Antibody Fv design against a Blepharisma stoltei glutaredoxin domain-containing protein

The target is a glutaredoxin domain-containing protein from Blepharisma stoltei.

Target sequence: MIKLFLRNFTHSFEQKQMALSLIESNPVIMFSRTTCPYCMQTKSVFKKMEIQPKIIEVDTEKEGDSIKSALKEITNQPTVPNIFIGGIHVGGYDELSEGLTSGSIQKKLKESKVPFKDIQR

Starting Fv, numbered sequentially along each chain: VH: EVQLVESGGGLVQPGRSLRLSCAASGFTVSDYAMHWVRQAPGKGLEWVSGIKVIGGKTGYADSVKGRFTISRDNAKNSLYLQMNSLRAEDTALYYCAKPNGPGGSTDGGMDVWGQGTMVTVSS VL: DIQMTQSPSSVSASVGDRVTITCRATQGIFDFLAWYQQKPGKAPKLLIYAASKLQSGVPSRFSGSGSGTDFTLTISSLQPEDFATYYCQQNLMSPHTFGGGTKVEIK

Modelled complex:
Amino acid sequence: MIKLFLRNFTHSFEQKQMALSLIESNPVIMFSRTTCPYCMQTKSVFKKMEIQPKIIEVDTEKEGDSIKSALKEITNQPTVPNIFIGGIHVGGYDELSEGLTSGSIQKKLKESKVPFKDIQR
Amino acid sequence: EVQLVESGGGLVQPGRSLRLSCAASGFTVSDYAMHWVRQAPGKGLEWVSGIKVIGGKTGYADSVKGRFTISRDNAKNSLYLQMNSLRAEDTALYYCAKPNGPGGSTDGGMDVWGQGTMVTVSS
Amino acid sequence: DIQMTQSPSSVSASVGDRVTITCRATQGIFDFLAWYQQKPGKAPKLLIYAASKLQSGVPSRFSGSGSGTDFTLTISSLQPEDFATYYCQQNLMSPHTFGGGTKVEIK
């Protein structure tokens, strides 16, 4: 019992550190599944903006389940797409779309010194 | 033209301190995740320390943690490594390096290196 | 910490040979791997980043493959100027550890 709890705490911490490293090391990163329609739409939006995000396909990665669990702990969002800009959680496709309309996404991109083509919806 | 020039190396007794400098030109140092890498004579490369763009977080190799401090001075466009409590095993050629990743990404590799500055720690 | 194990530690090959160097990580690092070439008295030179992307100005005989824990650098046809020591490095997590190096000697 105690060994299992200690093992789980250590594993969860390592998973969280891996996810934080991904988020902090990539100015634009999305966590995705290869077959997810909203993930495909998100990729299309970034392509139109001339942004090349780092993309982690959690359905094909060995560490995919670990990343999903860590992201749920960090953001309280268990779903994909899961988008970060400048280390700041954006959310999914709906939040990206809303933020493009309001200008909050463009602000985050500018603050992170990410070149982009503004596509204002 | 992108260039890095290290300085501040020398011969020093164990337990003493040195401060290494890395002067950058052709780019803004705060836009990149900057790194220190060392190589002991006849040995391989060892990553020493880095400083990220996002959040300015610093990292250190276990062998130097608590003794070395990385910093940058944006006004001087320079990177520094404060090395305290030096040991014989810190003897190495010290390089600073810049990643090739756009926007300061660290998933790239270090494409620009200085010539290195030699640190010798000996009685 | 993530440890990187390179093999072989050295190889002797003839001009024109195909040379393969491997690098193994103690845990998954996705594609966060770089390969460097270092000649005596010189700073390292970046060859490959993101496991498989060729750095600008690097000859196409160099290629990288792999993801996760197992990575390979390949020199498709060894040239006299490829005499050097080769290093892998993971850059997913601090500390950004290097492999132990592989010395390539031309027969």

All structures and binding effects described here are computed, not measured.

In round 1, light-chain F30→I is predicted to enhance affinity. The phenylalanine in CDR-L1 lies against target M18, L22, I56, E61, E63 and I67, while isoleucine keeps only L22, I56 and E61. A compact hydrophobic side chain may fit more comfortably, though the contacts alone do not explain the gain. This variant becomes the working design.

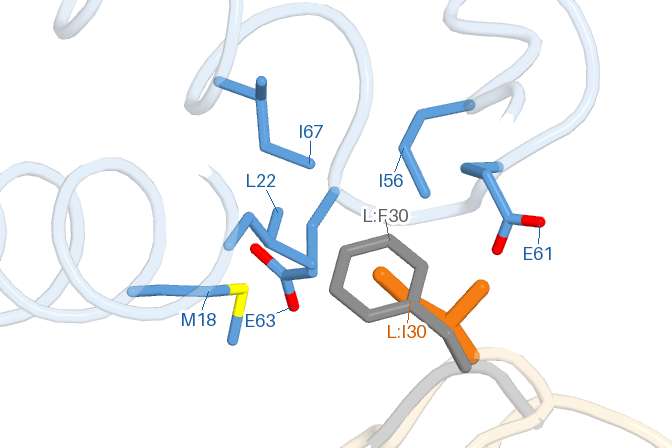
Light-chain F30→I beside target L22, I56 and E61, with the old side chain gray, the new one orange and target residues blue. The close-ups each come from a single predicted structure, whose polar contacts are dashed; only those that persist from model to model count as bonds in the text.

Round 2 combines heavy-chain S30→V/D31→F/D107→A with light-chain L92→N, and the predicted hold on the target is far looser. The variant cannot be placed reliably. It gives up the salt bridges from heavy-chain D31 to target K113 and heavy-chain D107 to target K54, along with the leucine that meets target M18 and L22. Any of these losses could matter, and the set is dropped.

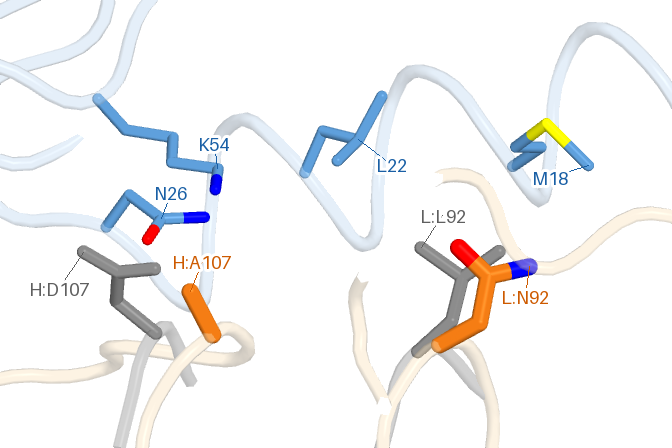
Light-chain L92→N and heavy-chain D107→A, laid onto the earlier pose, with target M18, L22, N26 and K54.

With light-chain L92→W alone in round 3, the binder is expected to bind much worse. In the working design, this CDR-L3 leucine rests against target M18 and L22, and its backbone hydrogen-bonds to target S21. Tryptophan yields no dependable pose, perhaps because its ring is too large for this helical surface. Leucine stays.

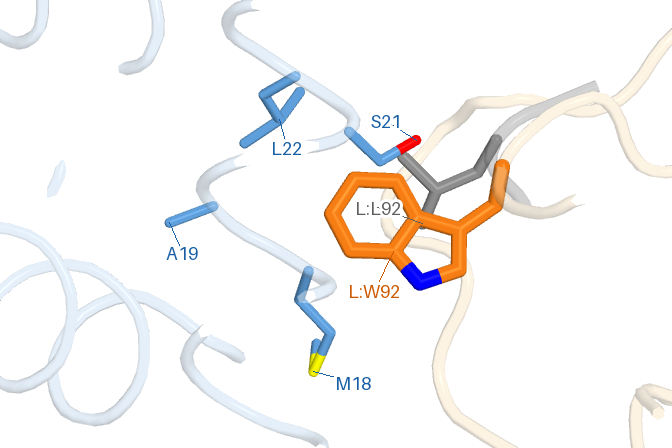
Light-chain L92→W beside target M18, A19, S21 and L22.

On the round 4 prediction, heavy-chain K52→F/I54→V with light-chain I30→Y/L92→F would make binding far weaker. Heavy-chain K52 normally forms a salt bridge with target E24 and a hydrogen bond with target S25, which phenylalanine's side chain cannot do. Both light-chain mutations also put rings where aliphatic residues meet target L22. The pose is too uncertain to apportion blame, and none is kept.

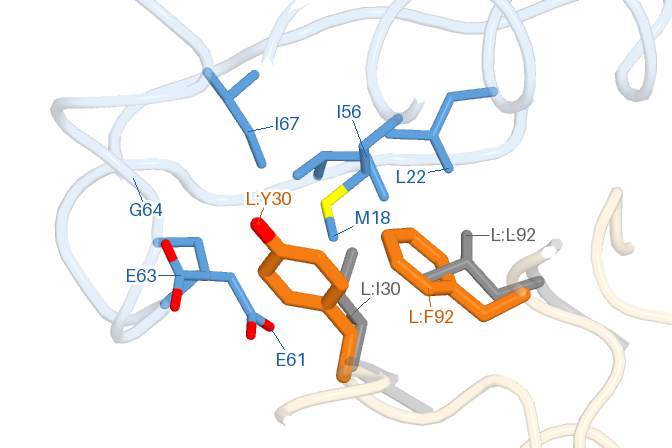
Light-chain I30→Y/L92→F, laid onto the earlier pose, with target residues including M18, L22, I56 and E61.

In round 5, heavy-chain S30→P leaves predicted binding about the same. Neither residue makes a lasting target contact from this CDR-H1 position, which probably explains the tolerance. The working design keeps serine.

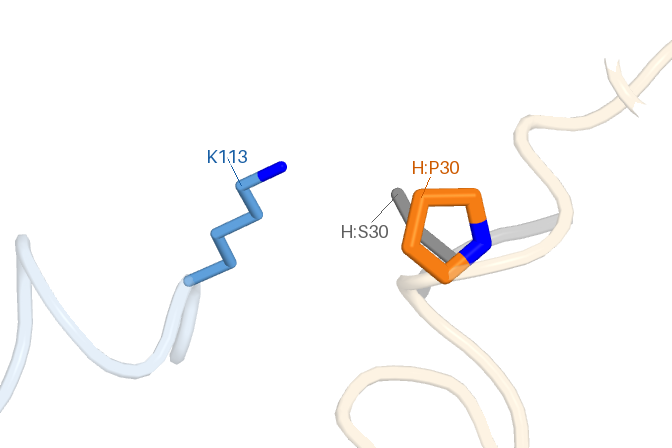
Heavy-chain S30→P, shown with target K113.

Incorporating heavy-chain S105→T in round 6 is not expected to alter affinity appreciably. The CDR-H3 serine only grazes target S25 and N26, and threonine instead brushes target P27, V28, Q52 and V114, while light-chain I30 loses contact with target I56. Neither small side chain appears to grip, and the mutation is not adopted.

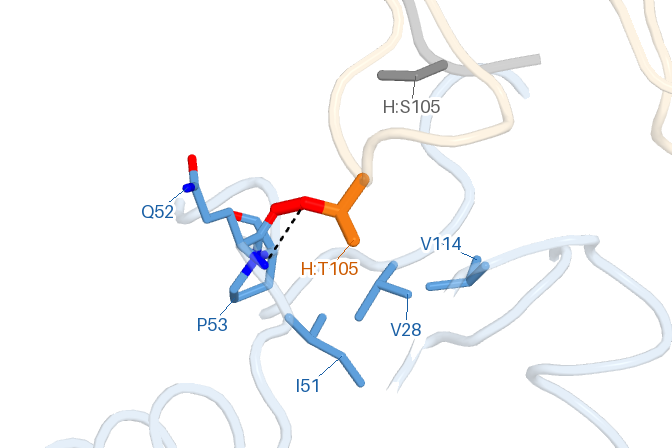
Heavy-chain S105→T with target V28, Q52 and V114, the old binder laid onto the new pose.

The round 7 variant, heavy-chain D31→W, is predicted to reduce affinity. Tryptophan still leans against target K113 but cannot replace the aspartate's salt bridge. Charge pairing seems worth more here than a large contact surface, so aspartate stays.

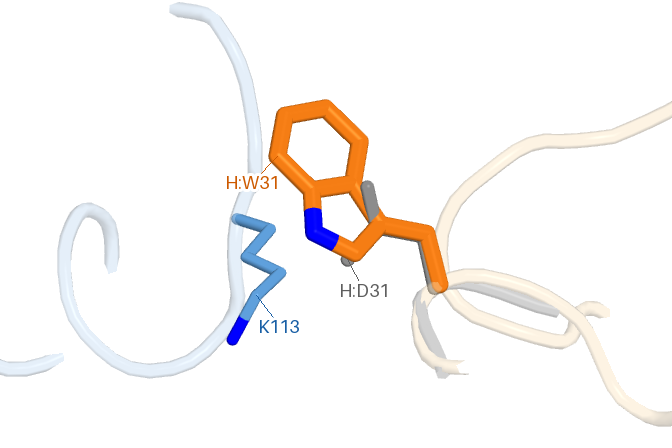
Heavy-chain D31→W beside target K113.

Round 8 makes the mutation heavy-chain I54→V, and the modelled hold is looser. The CDR-H2 isoleucine sits against target E24 and G86, whereas valine only skims target G86 and S112. One carbon shorter, it probably lacks the reach to fill this space. Isoleucine is retained.

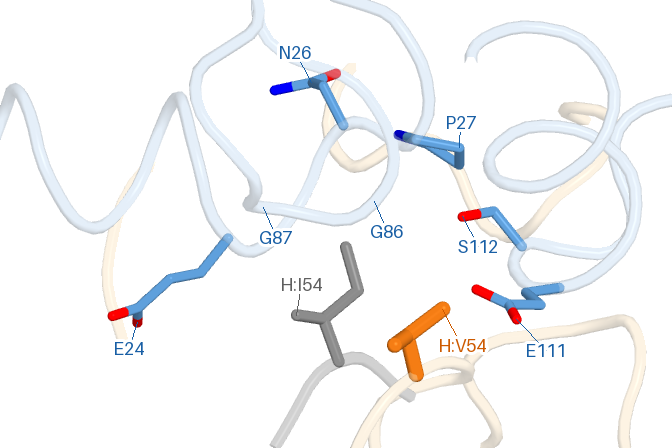
Heavy-chain I54→V among target residues including E24, G86 and S112.

With light-chain D31→E in round 9, the binder is expected to bind worse. The salt bridge to target K54 survives, but the longer side chain brings its negative charge close to target E61. Heavy-chain T106 also loses its backbone hydrogen bond and close contact with target S25, and light-chain I30 loses target L22. Repulsion may be shifting the interface, and the mutation is discarded.

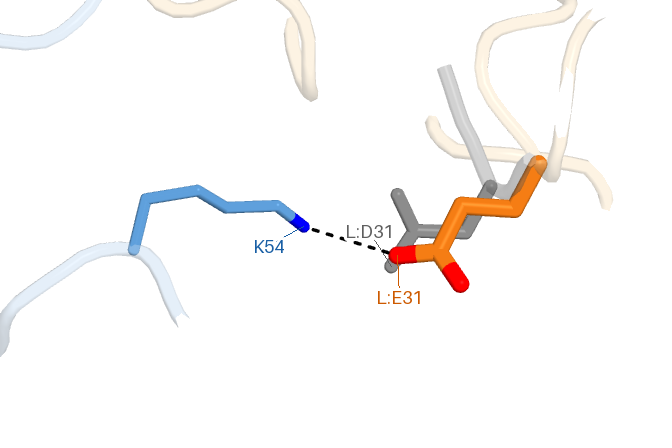
Light-chain D31→E beside target K54.

On the round 10 prediction, heavy-chain S30→R/K52→W/S105→M with light-chain G28→H would weaken binding greatly. No trustworthy pose emerges. The set removes the heavy-chain K52 charge that pairs with target E24 and enlarges three small residues with little or no target contact. Lost charge pairing or crowding could be responsible, and the working design is unchanged.

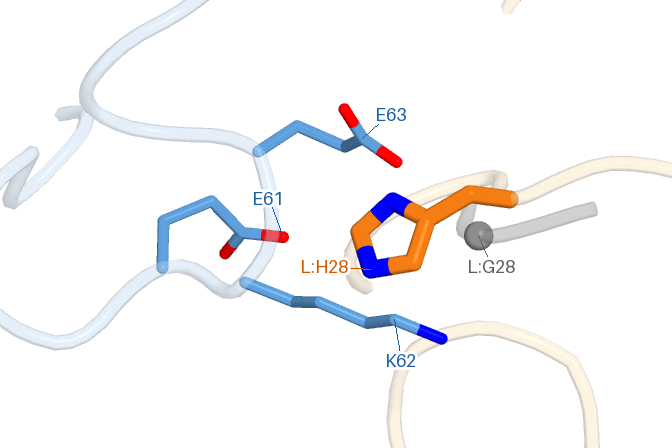
Light-chain G28→H with target E61, K62 and E63.

In round 11, light-chain L92→Y renders the binder far less potent in predicted binding. As with tryptophan, the complex has no reliable arrangement. This suggests that the spot against target M18 and L22 suits a flexible, branched side chain better than a rigid ring. Leucine remains.

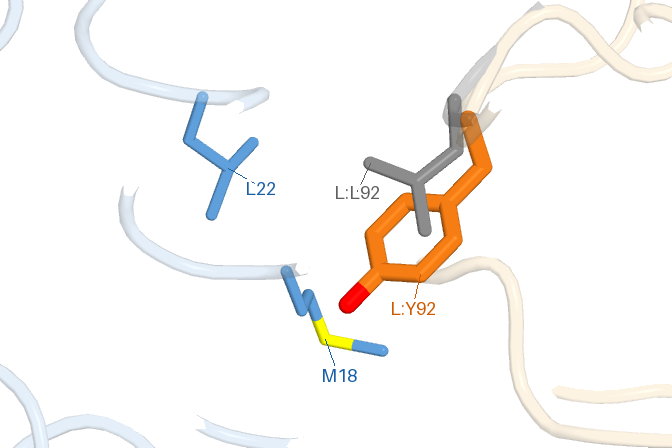
Light-chain L92→Y, laid onto the earlier pose, with target M18 and L22.

Incorporating heavy-chain T58→K/S105→K/T106→N and light-chain F32→Y in round 12 is predicted to boost affinity. Heavy-chain K105 hydrogen-bonds to target N26 and lies along target P27, where serine made only glancing contact. Light-chain Y32 preserves the ring's contacts with target L22 and K54 and adds its own hydrogen bond to N26. Heavy-chain N106 holds target S25 through the backbone as threonine did, and heavy-chain position 58 still has no steady contact.

Elsewhere, the light-chain G28 backbone gains a hydrogen bond to target E63, while heavy-chain D107 loses its close packing with target K54 but keeps the salt bridge. The bonds to N26 are a plausible source of the gain, though no mutation is isolated. All four enter the working design.

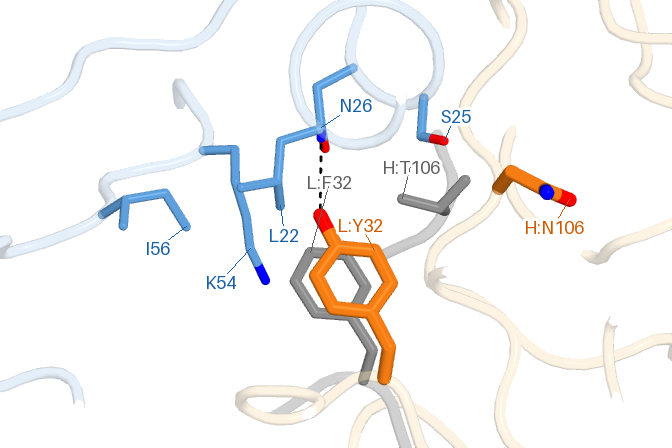
Light-chain F32→Y and heavy-chain T106→N with target L22, S25, N26, K54 and I56.

The round 13 variant, heavy-chain G103→I, is computed to enhance affinity. Glycine in CDR-H3 hardly reaches target P27 and S112, whereas isoleucine settles against target K113. It probably covers the hydrocarbon part of that lysine, complementing the salt bridge from heavy-chain D31. The mutation is carried forward.

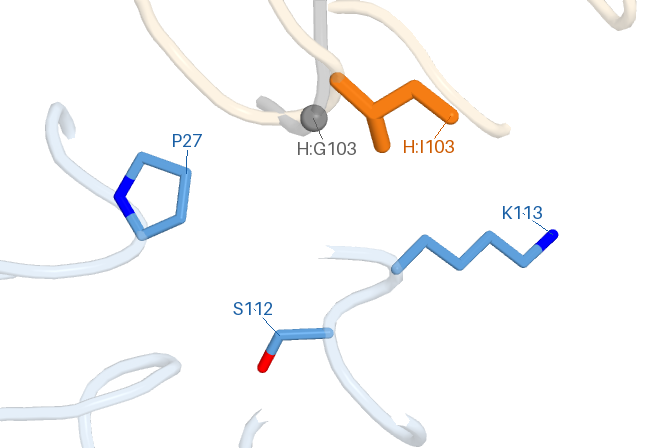
Heavy-chain G103→I with target P27, S112 and K113.

Round 14 tests light-chain L92→F by itself, and the predicted hold is far looser. Phenylalanine keeps the contacts with target M18 and L22 and even restores the backbone hydrogen bond to target S21, which the working design now lacks. The contacts therefore do not explain the loss, though it matches the other rings tried here. Leucine is kept.

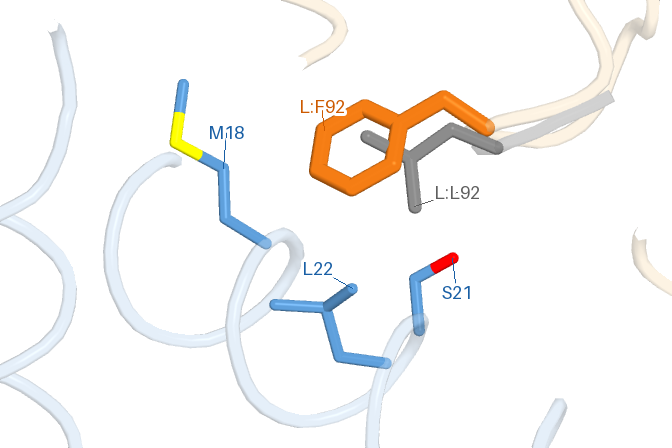
Light-chain L92→F beside target M18, S21 and L22.

With heavy-chain I103→G/K105→W/D107→E and light-chain I30→F in round 15, the binder is expected to bind much worse. The mutations at heavy-chain 103 and light-chain 30 undo earlier gains. Heavy-chain W105 spreads over target E24, S25, N26, P27 and G86 but loses the hydrogen bond to N26, and heavy-chain E107 no longer pairs with target K54. Heavy-chain I54 also loses target G86, and heavy-chain N106 its backbone bond to target S25. Broader contact apparently cannot offset these losses, and the set is dropped.

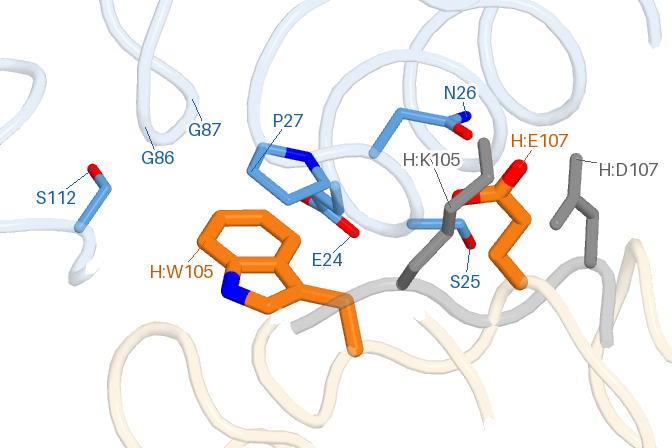
Heavy-chain K105→W/D107→E with target residues including E24, S25, N26, P27 and G86.

On the round 16 prediction, light-chain D31→N would make binding weaker. Asparagine is about the size of aspartate but neutral, so the salt bridge to target K54 becomes a hydrogen bond. Together with the glutamate result, this suggests the position needs both negative charge and short reach. Aspartate stays.

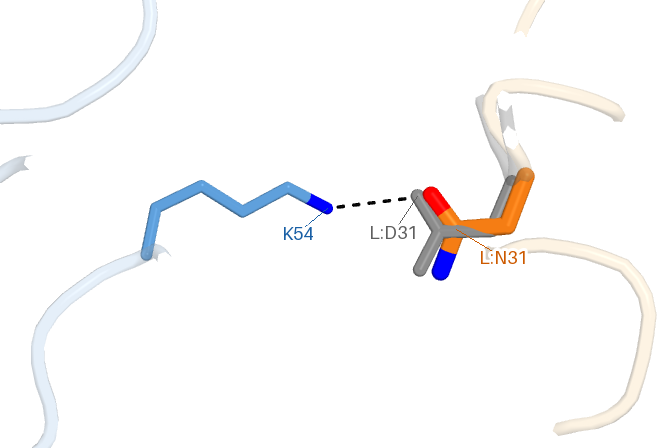
Light-chain D31→N beside target K54.

The best design overall comes from round 13 and carries heavy-chain T58→K/G103→I/S105→K/T106→N and light-chain F30→I/F32→Y. It is predicted to bind far better than the starting Fv, with a confidently modelled interface.

Final sequence: VH: EVQLVESGGGLVQPGRSLRLSCAASGFTVSDYAMHWVRQAPGKGLEWVSGIKVIGGKKGYADSVKGRFTISRDNAKNSLYLQMNSLRAEDTALYYCAKPNGPIGKNDGGMDVWGQGTMVTVSS VL: DIQMTQSPSSVSASVGDRVTITCRATQGIIDYLAWYQQKPGKAPKLLIYAASKLQSGVPSRFSGSGSGTDFTLTISSLQPEDFATYYCQQNLMSPHTFGGGTKVEIK

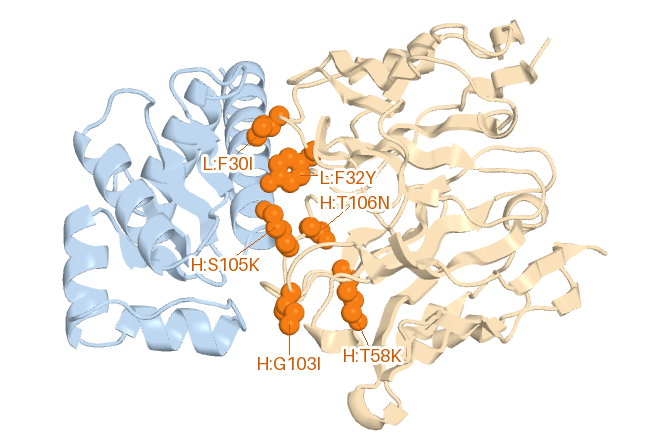
The final complex, with the target pale blue, the binder pale orange and side chains that differ from the start as orange spheres.

The predictions favor a binder that pairs with the target's charges: aspartate at heavy-chain 31 for target K113, aspartates at light-chain 31 and heavy-chain 107 for target K54, and lysines at heavy-chain 52 and 57 for target E24. Only the two position 31 aspartates are tested individually. Around target S25 and N26, the favored design uses hydrogen bonds from the heavy-chain 106 backbone, heavy-chain K105 and light-chain Y32, supported as a group.

For hydrophobic contact, the predictions favor branched aliphatic side chains: leucine at light-chain 92 against target M18 and L22, and isoleucines at light-chain 30 against target L22 and I56, heavy-chain 54 against target E24 and G86, and heavy-chain 103 against target K113. They argue most strongly against aromatic rings at light-chain 92, and also against shortening heavy-chain I54, removing either position 31 charge, or extending light-chain D31 toward target E61.